Biochemist: The target is a bacterial plasmid stabilization protein: MKIVFLESSAPDVAWFRFYYQSVFPDGARRAGLQFKALQTTLAANPYAGHPSDTGRDVRELFIPRTPFTLIYRVTPQQIEVLRLWDTRRGDTF

The starting nanobody, numbered sequentially along its chain, is: QVQLQESGGGLVQAGGSLRLSCAASEHTSSIQAMGWFRQAPGKEREFVAAIVWIDGSTYYADSVKGRFTISRDNAKRTQYLQMSSLKPEDTAVYYCAASDLFLLVTEAEFYDYWGQGTQVTVSS

Co-folded model of the target and the binder:
């Protein structure tokens, strides 16, 4: 199933990229490999994440060995990533 | 799988311009970044330019900054490389590439899909 990052996640993607370019560059390759593996798993198993309290039909999937969690929903056509959430912020996630 | 098809290569005089295009197939893979790499005879493949799909952020090799512009057309699933002020040193086979990752966009090993390449030759 196709994975699409919605515009709502654009600031999160920008932070994710800045984090691994400038804050923790030593972790960038591992995070890249983990993120690729996670996307492959999610495309094959759209319901791999657990239900989220943040909205109807919203699911969460943690990216192993990173501080980031995918916040997404499943539609008939595609998986839609709403947020790429840095859990260290301690806010809604 | 995503299949990539380049077009727009050719022979051009120094100081001239070319526009490369790369179209992605409508397969199920998610593209998060697209880029261009080039390889001259006897040299290692090198990064040229990349664009992050969701926000349009661009990256360029120092050797092409100010001369090359990468852009995208989301509706056509196509990226473009506008090359201006071309030099003989830009002569190479240019490869379109795509990744399902928006990290490490300057590193070839993180690109999952590759075009066949298009020859660009800049005469002096």
């Amino acid at each position: 199933m196709k994975i699409v990052f919605l515009e709502s996640s654009a600031p999160d993607v920008a932070w994710f990229r800045f984090y691994y370019q400038s804050v923790f560059p030593d972790g960038a390759r591992r995070a890249g490999l983990q993120f690729k593996a996670l996307q492959t798993t999610l495309a094959a198993n759209p319901y791999a994440g657990h239900p989220s309290d943040t909205g109807r039909d919203v699911r969460e999937l943690f990216i192993p060995r990173t501080p980031f969690t995918l916040i997404y929903r499943v539609t008939p056509q595609q998986i839609e990533v709403l947020r790429l959430w840095d859990t260290r912020r301690g806010d809604t996630f | 799988q995503v299949q990539l098809q380049e077009s727009g290569g050719g022979l051009v005089q120094a100081g001239g311009s070319l526009r490369l295009s790369c179209a992605a197939s409508e397969h199920t893979s998610s593209i998060q970044a697209m880029g261009w790499f080039r390889q001259a005879p006897g040299k290692e493949r090198e990064f040229v330019a990349a664009i992050v799909w969701i926000d349009g952020s661009t990256y360029y090799a120092d050797s092409v900054k100010g001369r090359f512009t990468i852009s995208r057309d989301n509706a056509k699933r196509t990226q473009y490389l506008q090359m201006s002020s071309l030099k003989p040193e830009d002569t190479a086979v240019y490869y379109c590439a795509a990744s399902d990752l928006f990290l490490l966009v300057t590193e070839a090993e993180f690109y999952d899909y590759w075009g066949q390449g298009t020859q660009v030759t800049v005469s002096s």

Structural biologist: Every structure and outcome here is a computed prediction, not a measurement.

Biochemist: What does F102R+L103A do to the nanobody?

Structural biologist: It is predicted to be severely damaging, leaving no reliable pose. In CDR3, F102 sits among target F5, V13, F16, F35 and L84, while L103 meets target F16 and Y20. Adding charge and removing bulk probably both suit this hydrophobic surface poorly.

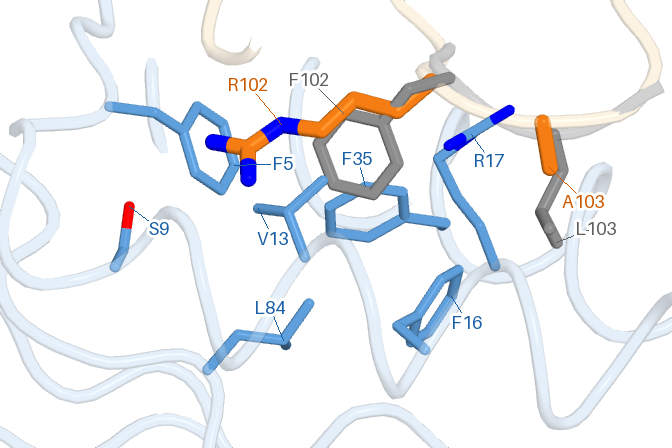
F102R+L103A overlaid on the earlier pose near target F5, F16 and F35, with old side chains gray, new ones orange and target residues blue. The close-ups each come from a single predicted structure, whose polar contacts are dashed; only those that persist from model to model count as bonds in the text.

Biochemist: And S30Y+V52D?

Structural biologist: This candidate underperforms badly in silico and cannot be placed with confidence. S30 in CDR1 originally hydrogen-bonds to the backbone of target I3, and V52 in CDR2 rests against target R17. Either mutation could be responsible.

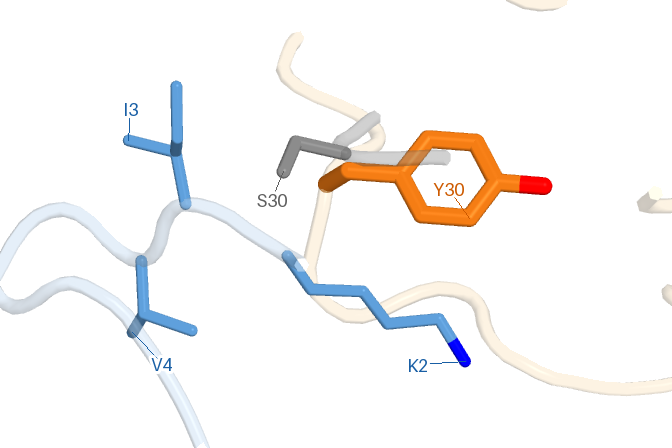
S30Y beside target K2, I3 and V4.

Biochemist: What about D100H+L101P+F102L?

Structural biologist: The combination is predicted to be damaging. H100 gives up the salt bridge to target K36. P101 keeps target F35 and reaches F5 and Q39, but leaves G32 and K36. L102 only grazes target R17 and F35, suggesting that it underfills phenylalanine's pocket.

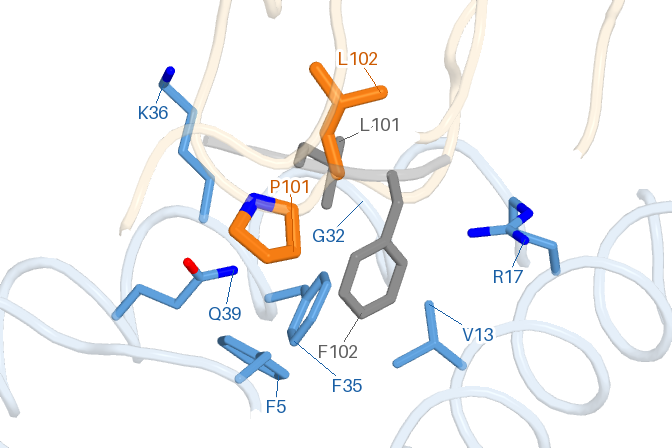
F102L+L101P near target F5, F35 and K36.

Biochemist: How does V52I+D100T fare?

Structural biologist: It outperforms the start in silico and becomes the working design. I52 still lies against target R17, with an extra carbon. T100 replaces the salt bridge to target K36 with a hydrogen bond and keeps its backbone bond to Q39. A charge seems unnecessary there, though the credit cannot be divided.

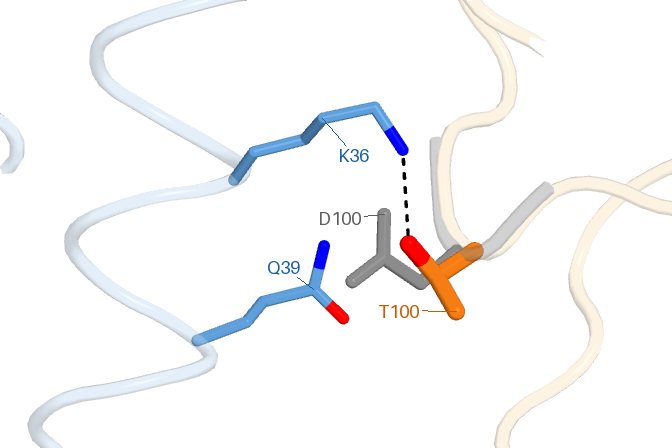
D100T beside target K36 and Q39.

Biochemist: Then I52Q?

Structural biologist: The prediction is that it is highly damaging. Q52 still touches target R17, and binder D55 gains a salt bridge to that arginine, but binder I54 stops packing on target V13, and binder Y59 on R17. A branched hydrophobe may support those neighbors better.

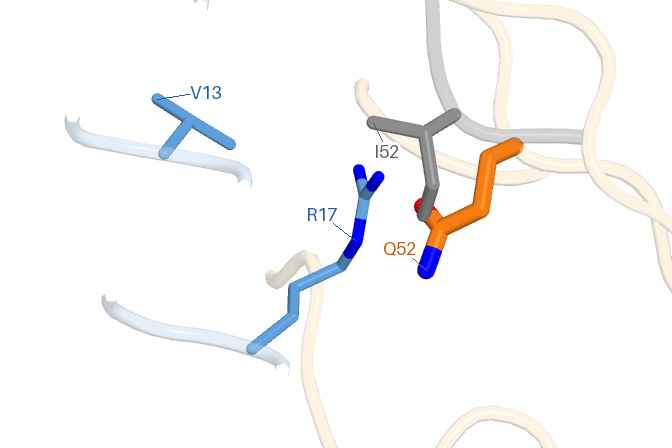
I52Q near target V13 and R17.

Biochemist: What happens with D55L?

Structural biologist: It is predicted to be advantageous, and joins the working design. The CDR2 aspartate hardly reaches target A14, whereas leucine covers A10, V13 and A14. Burying this nonpolar face of the target helix probably explains the gain.

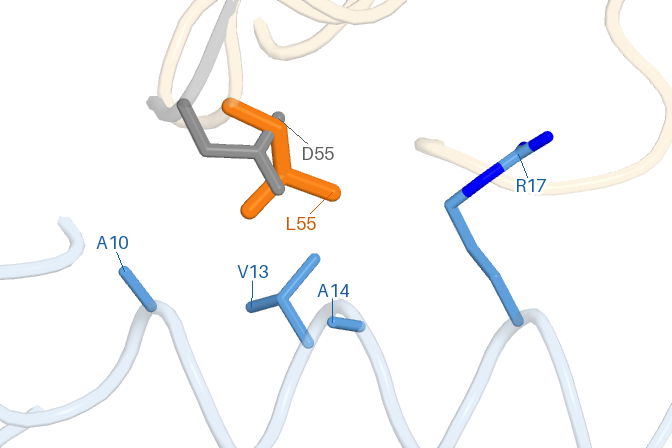
D55L beside target A10, V13 and A14.

Biochemist: And H27R+L101Y+D112G?

Structural biologist: That candidate underperforms the working design in silico. R27 finds no lasting partner. Y101 adds hydrogen bonds to the target backbone at A28 and G32, but target K36 loses its contacts with binder positions 100, 101, 110 and 112, which may outweigh them.

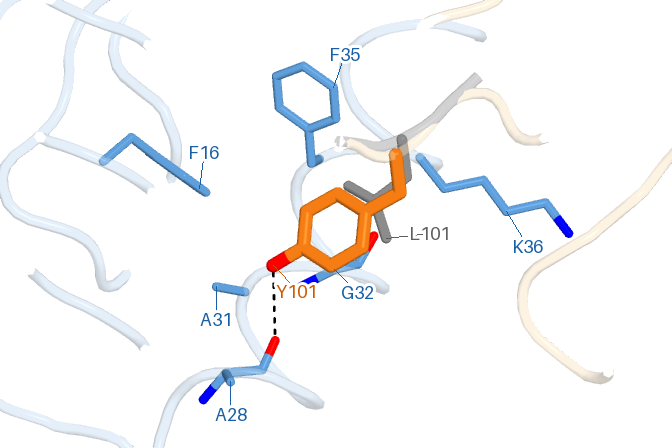
L101Y near target A28, G32, F35 and K36.

Biochemist: What about L103H+L104Y+F110N?

Structural biologist: Together they are predicted to be very damaging, and no dependable pose emerges. The original residues cover target F16, Y20, A28, G32 and L33. More polar replacements plausibly weaken that hydrophobic cover.

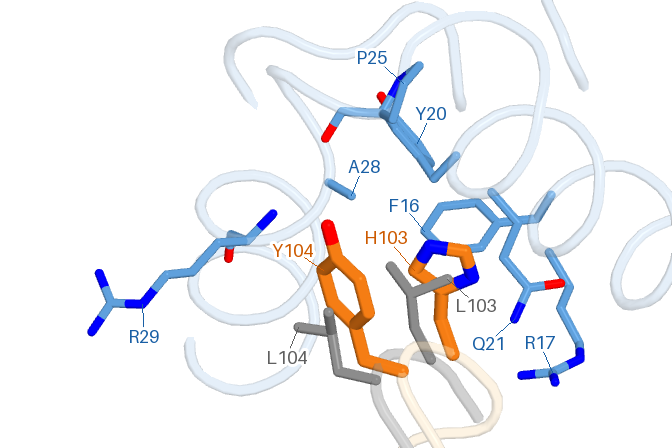
L103H+L104Y near target F16, Y20 and A28.

Biochemist: How about L101W+F102W?

Structural biologist: The pair underperforms in silico. Both tryptophans keep the old partners, with W101 adding target F16 and A31, and W102 packing on target R17. The contacts do not explain the decline, though crowding is possible.

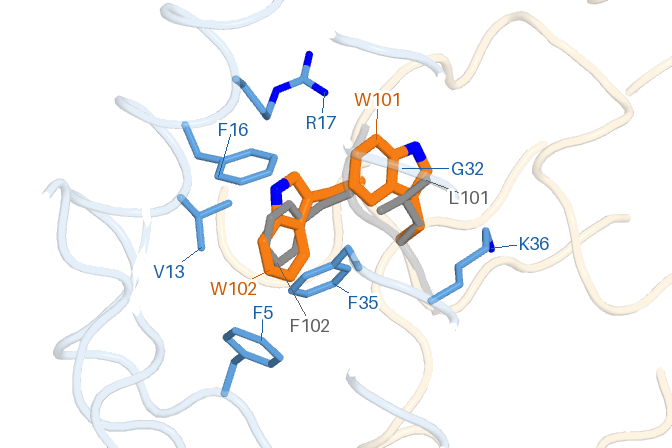
F102W+L101W among target F5, F16 and F35.

Biochemist: And L101I+L103I?

Structural biologist: This is predicted to be advantageous, so both enter the working design. I101 keeps target G32, F35 and K36. I103 holds target F16 and Y20 while exchanging A28 for R17, A31 and G32, and binder F102 gains packing on target R17. Branching nearer the backbone may improve the fit.

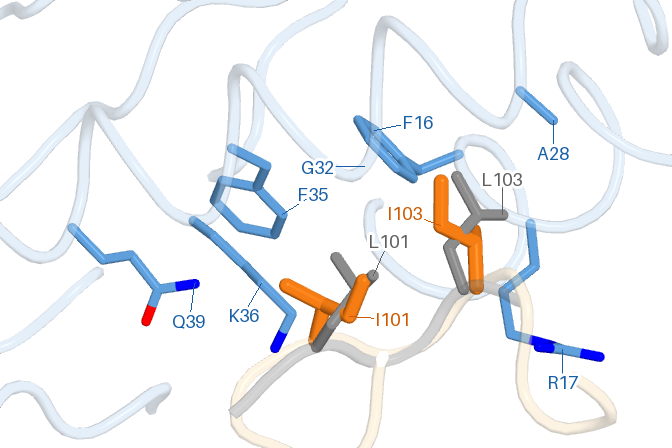
L103I+L101I near target F16, R17, G32 and F35.

Biochemist: What does T28I+S30V+I101L do?

Structural biologist: It outperforms the working design in silico and replaces it. I28, like threonine, makes no persistent contact, and the restored L101 keeps the same partners. V30 packs against target I3, which serine only brushes. Binder S29 gains a backbone hydrogen bond with that strand residue, and binder Q32 bonds to target Q39. Better CDR1 seating is plausible, but no mutation is isolated.

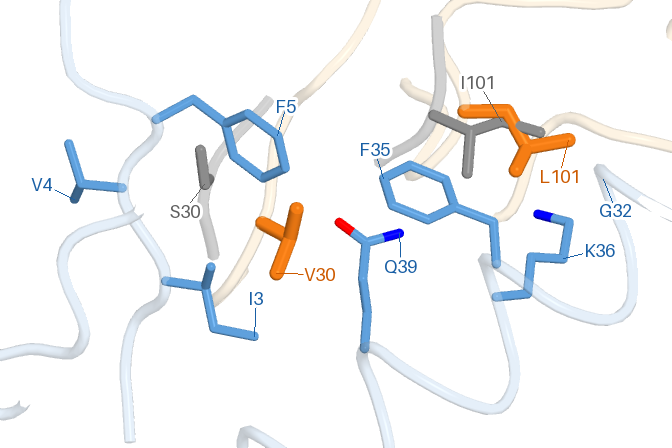
I101L+S30V near target I3, F35 and K36.

Biochemist: Next, I52F+L104Y?

Structural biologist: In silico, it underperforms by a wide margin. F52 still meets target R17, and Y104 target A28 and R29. However, binder Y59 loses packing on target R17, binder F102 leaves target F5, and binder T100 loses its bond to target K36. The larger rings may displace their neighbors.

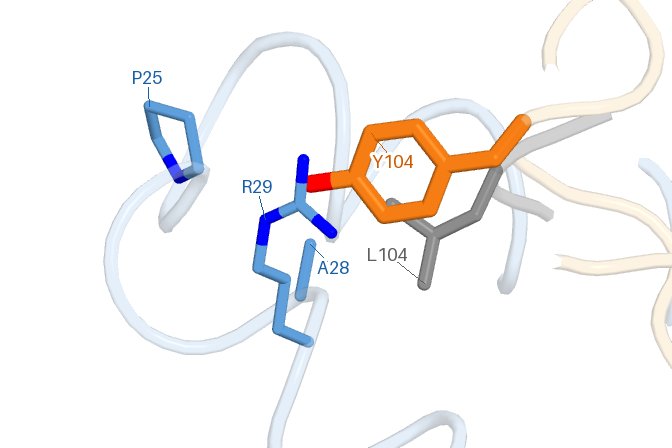
L104Y beside target P25, A28 and R29.

Biochemist: And I54S+L104G?

Structural biologist: These are predicted to be strongly damaging. I54 covers target F5, A10 and V13, where serine makes only glancing contact. G104 abandons target A28 and R29, and binder E107 loses its salt bridge to that arginine. Nonpolar bulk probably matters at one or both sites.

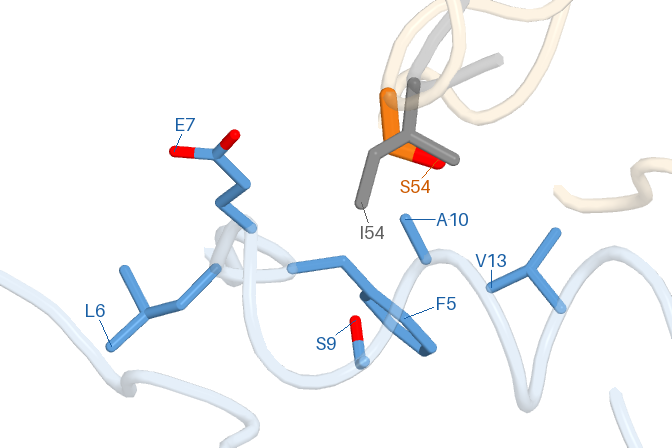
I54S near target F5, A10 and V13.

Biochemist: What comes of I103A+F110R?

Structural biologist: It underperforms sharply in silico, without a trustworthy pose. Alanine would cover less of target F16 and Y20. Arginine would replace a ring lying on target R29 and L33, perhaps meeting repulsion from target R29 and K36.

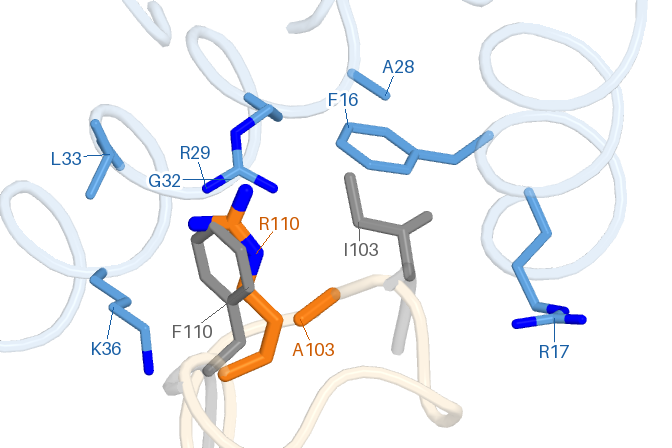
F110R+I103A overlaid on the earlier pose near target F16, R29, L33 and K36.

Biochemist: How does I52V+E109V+D112G do?

Structural biologist: It is predicted to be heavily damaging. V52 retains target R17, but the other mutations remove salt bridges to target R29 and K36. Binder T100 and F110 also lose their hydrogen bonds to that lysine. The missing acids are the likelier cause.

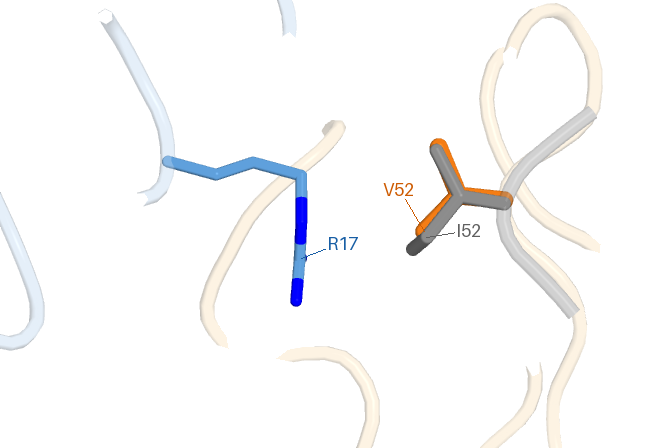
I52V beside target R17.

Biochemist: And L101H?

Structural biologist: Histidine underperforms leucine in silico. It keeps target G32 and F35 but not K36, which also loses its hydrogen bonds from binder T100 and F110. An aliphatic side chain seems to seat the loop better along this helix.

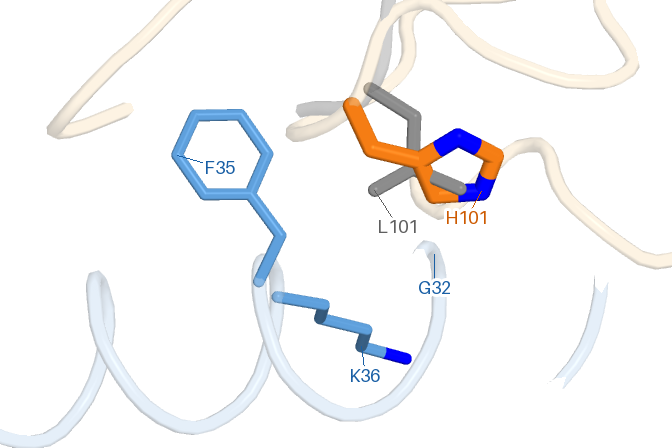
L101H near target G32, F35 and K36.

Biochemist: What about Q32Y in the nanobody?

Structural biologist: It is predicted to be tolerated, with no clear change, so glutamine stays. Tyrosine keeps target F5, adds F35 and bonds to the backbone of I3. Glutamine's bond to target Q39 and binder S29's bond to target I3 disappear, so the exchanges may cancel.

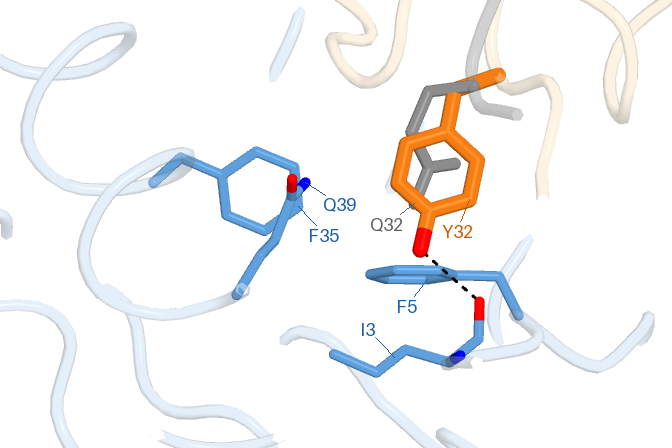
Q32Y among target I3, F5, F35 and Q39.

Biochemist: Which design comes out best overall?

Structural biologist: The one carrying T28I+S30V+V52I+D55L+D100T+L103I, which far outperforms the start in silico and has a confidently modelled interface: QVQLQESGGGLVQAGGSLRLSCAASEHISVIQAMGWFRQAPGKEREFVAAIIWILGSTYYADSVKGRFTISRDNAKRTQYLQMSSLKPEDTAVYYCAASTLFILVTEAEFYDYWGQGTQVTVSS

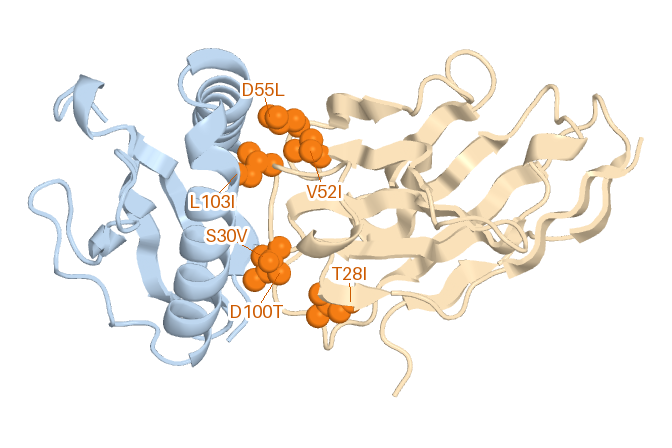
The final complex, with the target pale blue, the binder pale orange and side chains that differ from the start as orange spheres.

Biochemist: So what does this target want from a binder?

Structural biologist: The predictions favor a well-fitted hydrophobic core in CDR3: phenylalanine at 102 among target F5, V13, F16 and F35, leucine or isoleucine at 101 and 103, leucine at 104 and phenylalanine at 110. In CDR2 they favor I52 against target R17, with I54 and L55 covering the helix around target V13. In CDR1, V30 suits target I3, and position 32 accepts glutamine or tyrosine.

Around that core, they favor keeping binder E107 and E109 paired with target R29, and binder T100 and D112 with target K36. They argue against glutamine at 52, histidine at 101, and combinations that shrink the core, add charge to it, crowd it with larger rings or strip away the acids beside it. Many of these preferences rest on mutations made together, so they are less certain for any single position.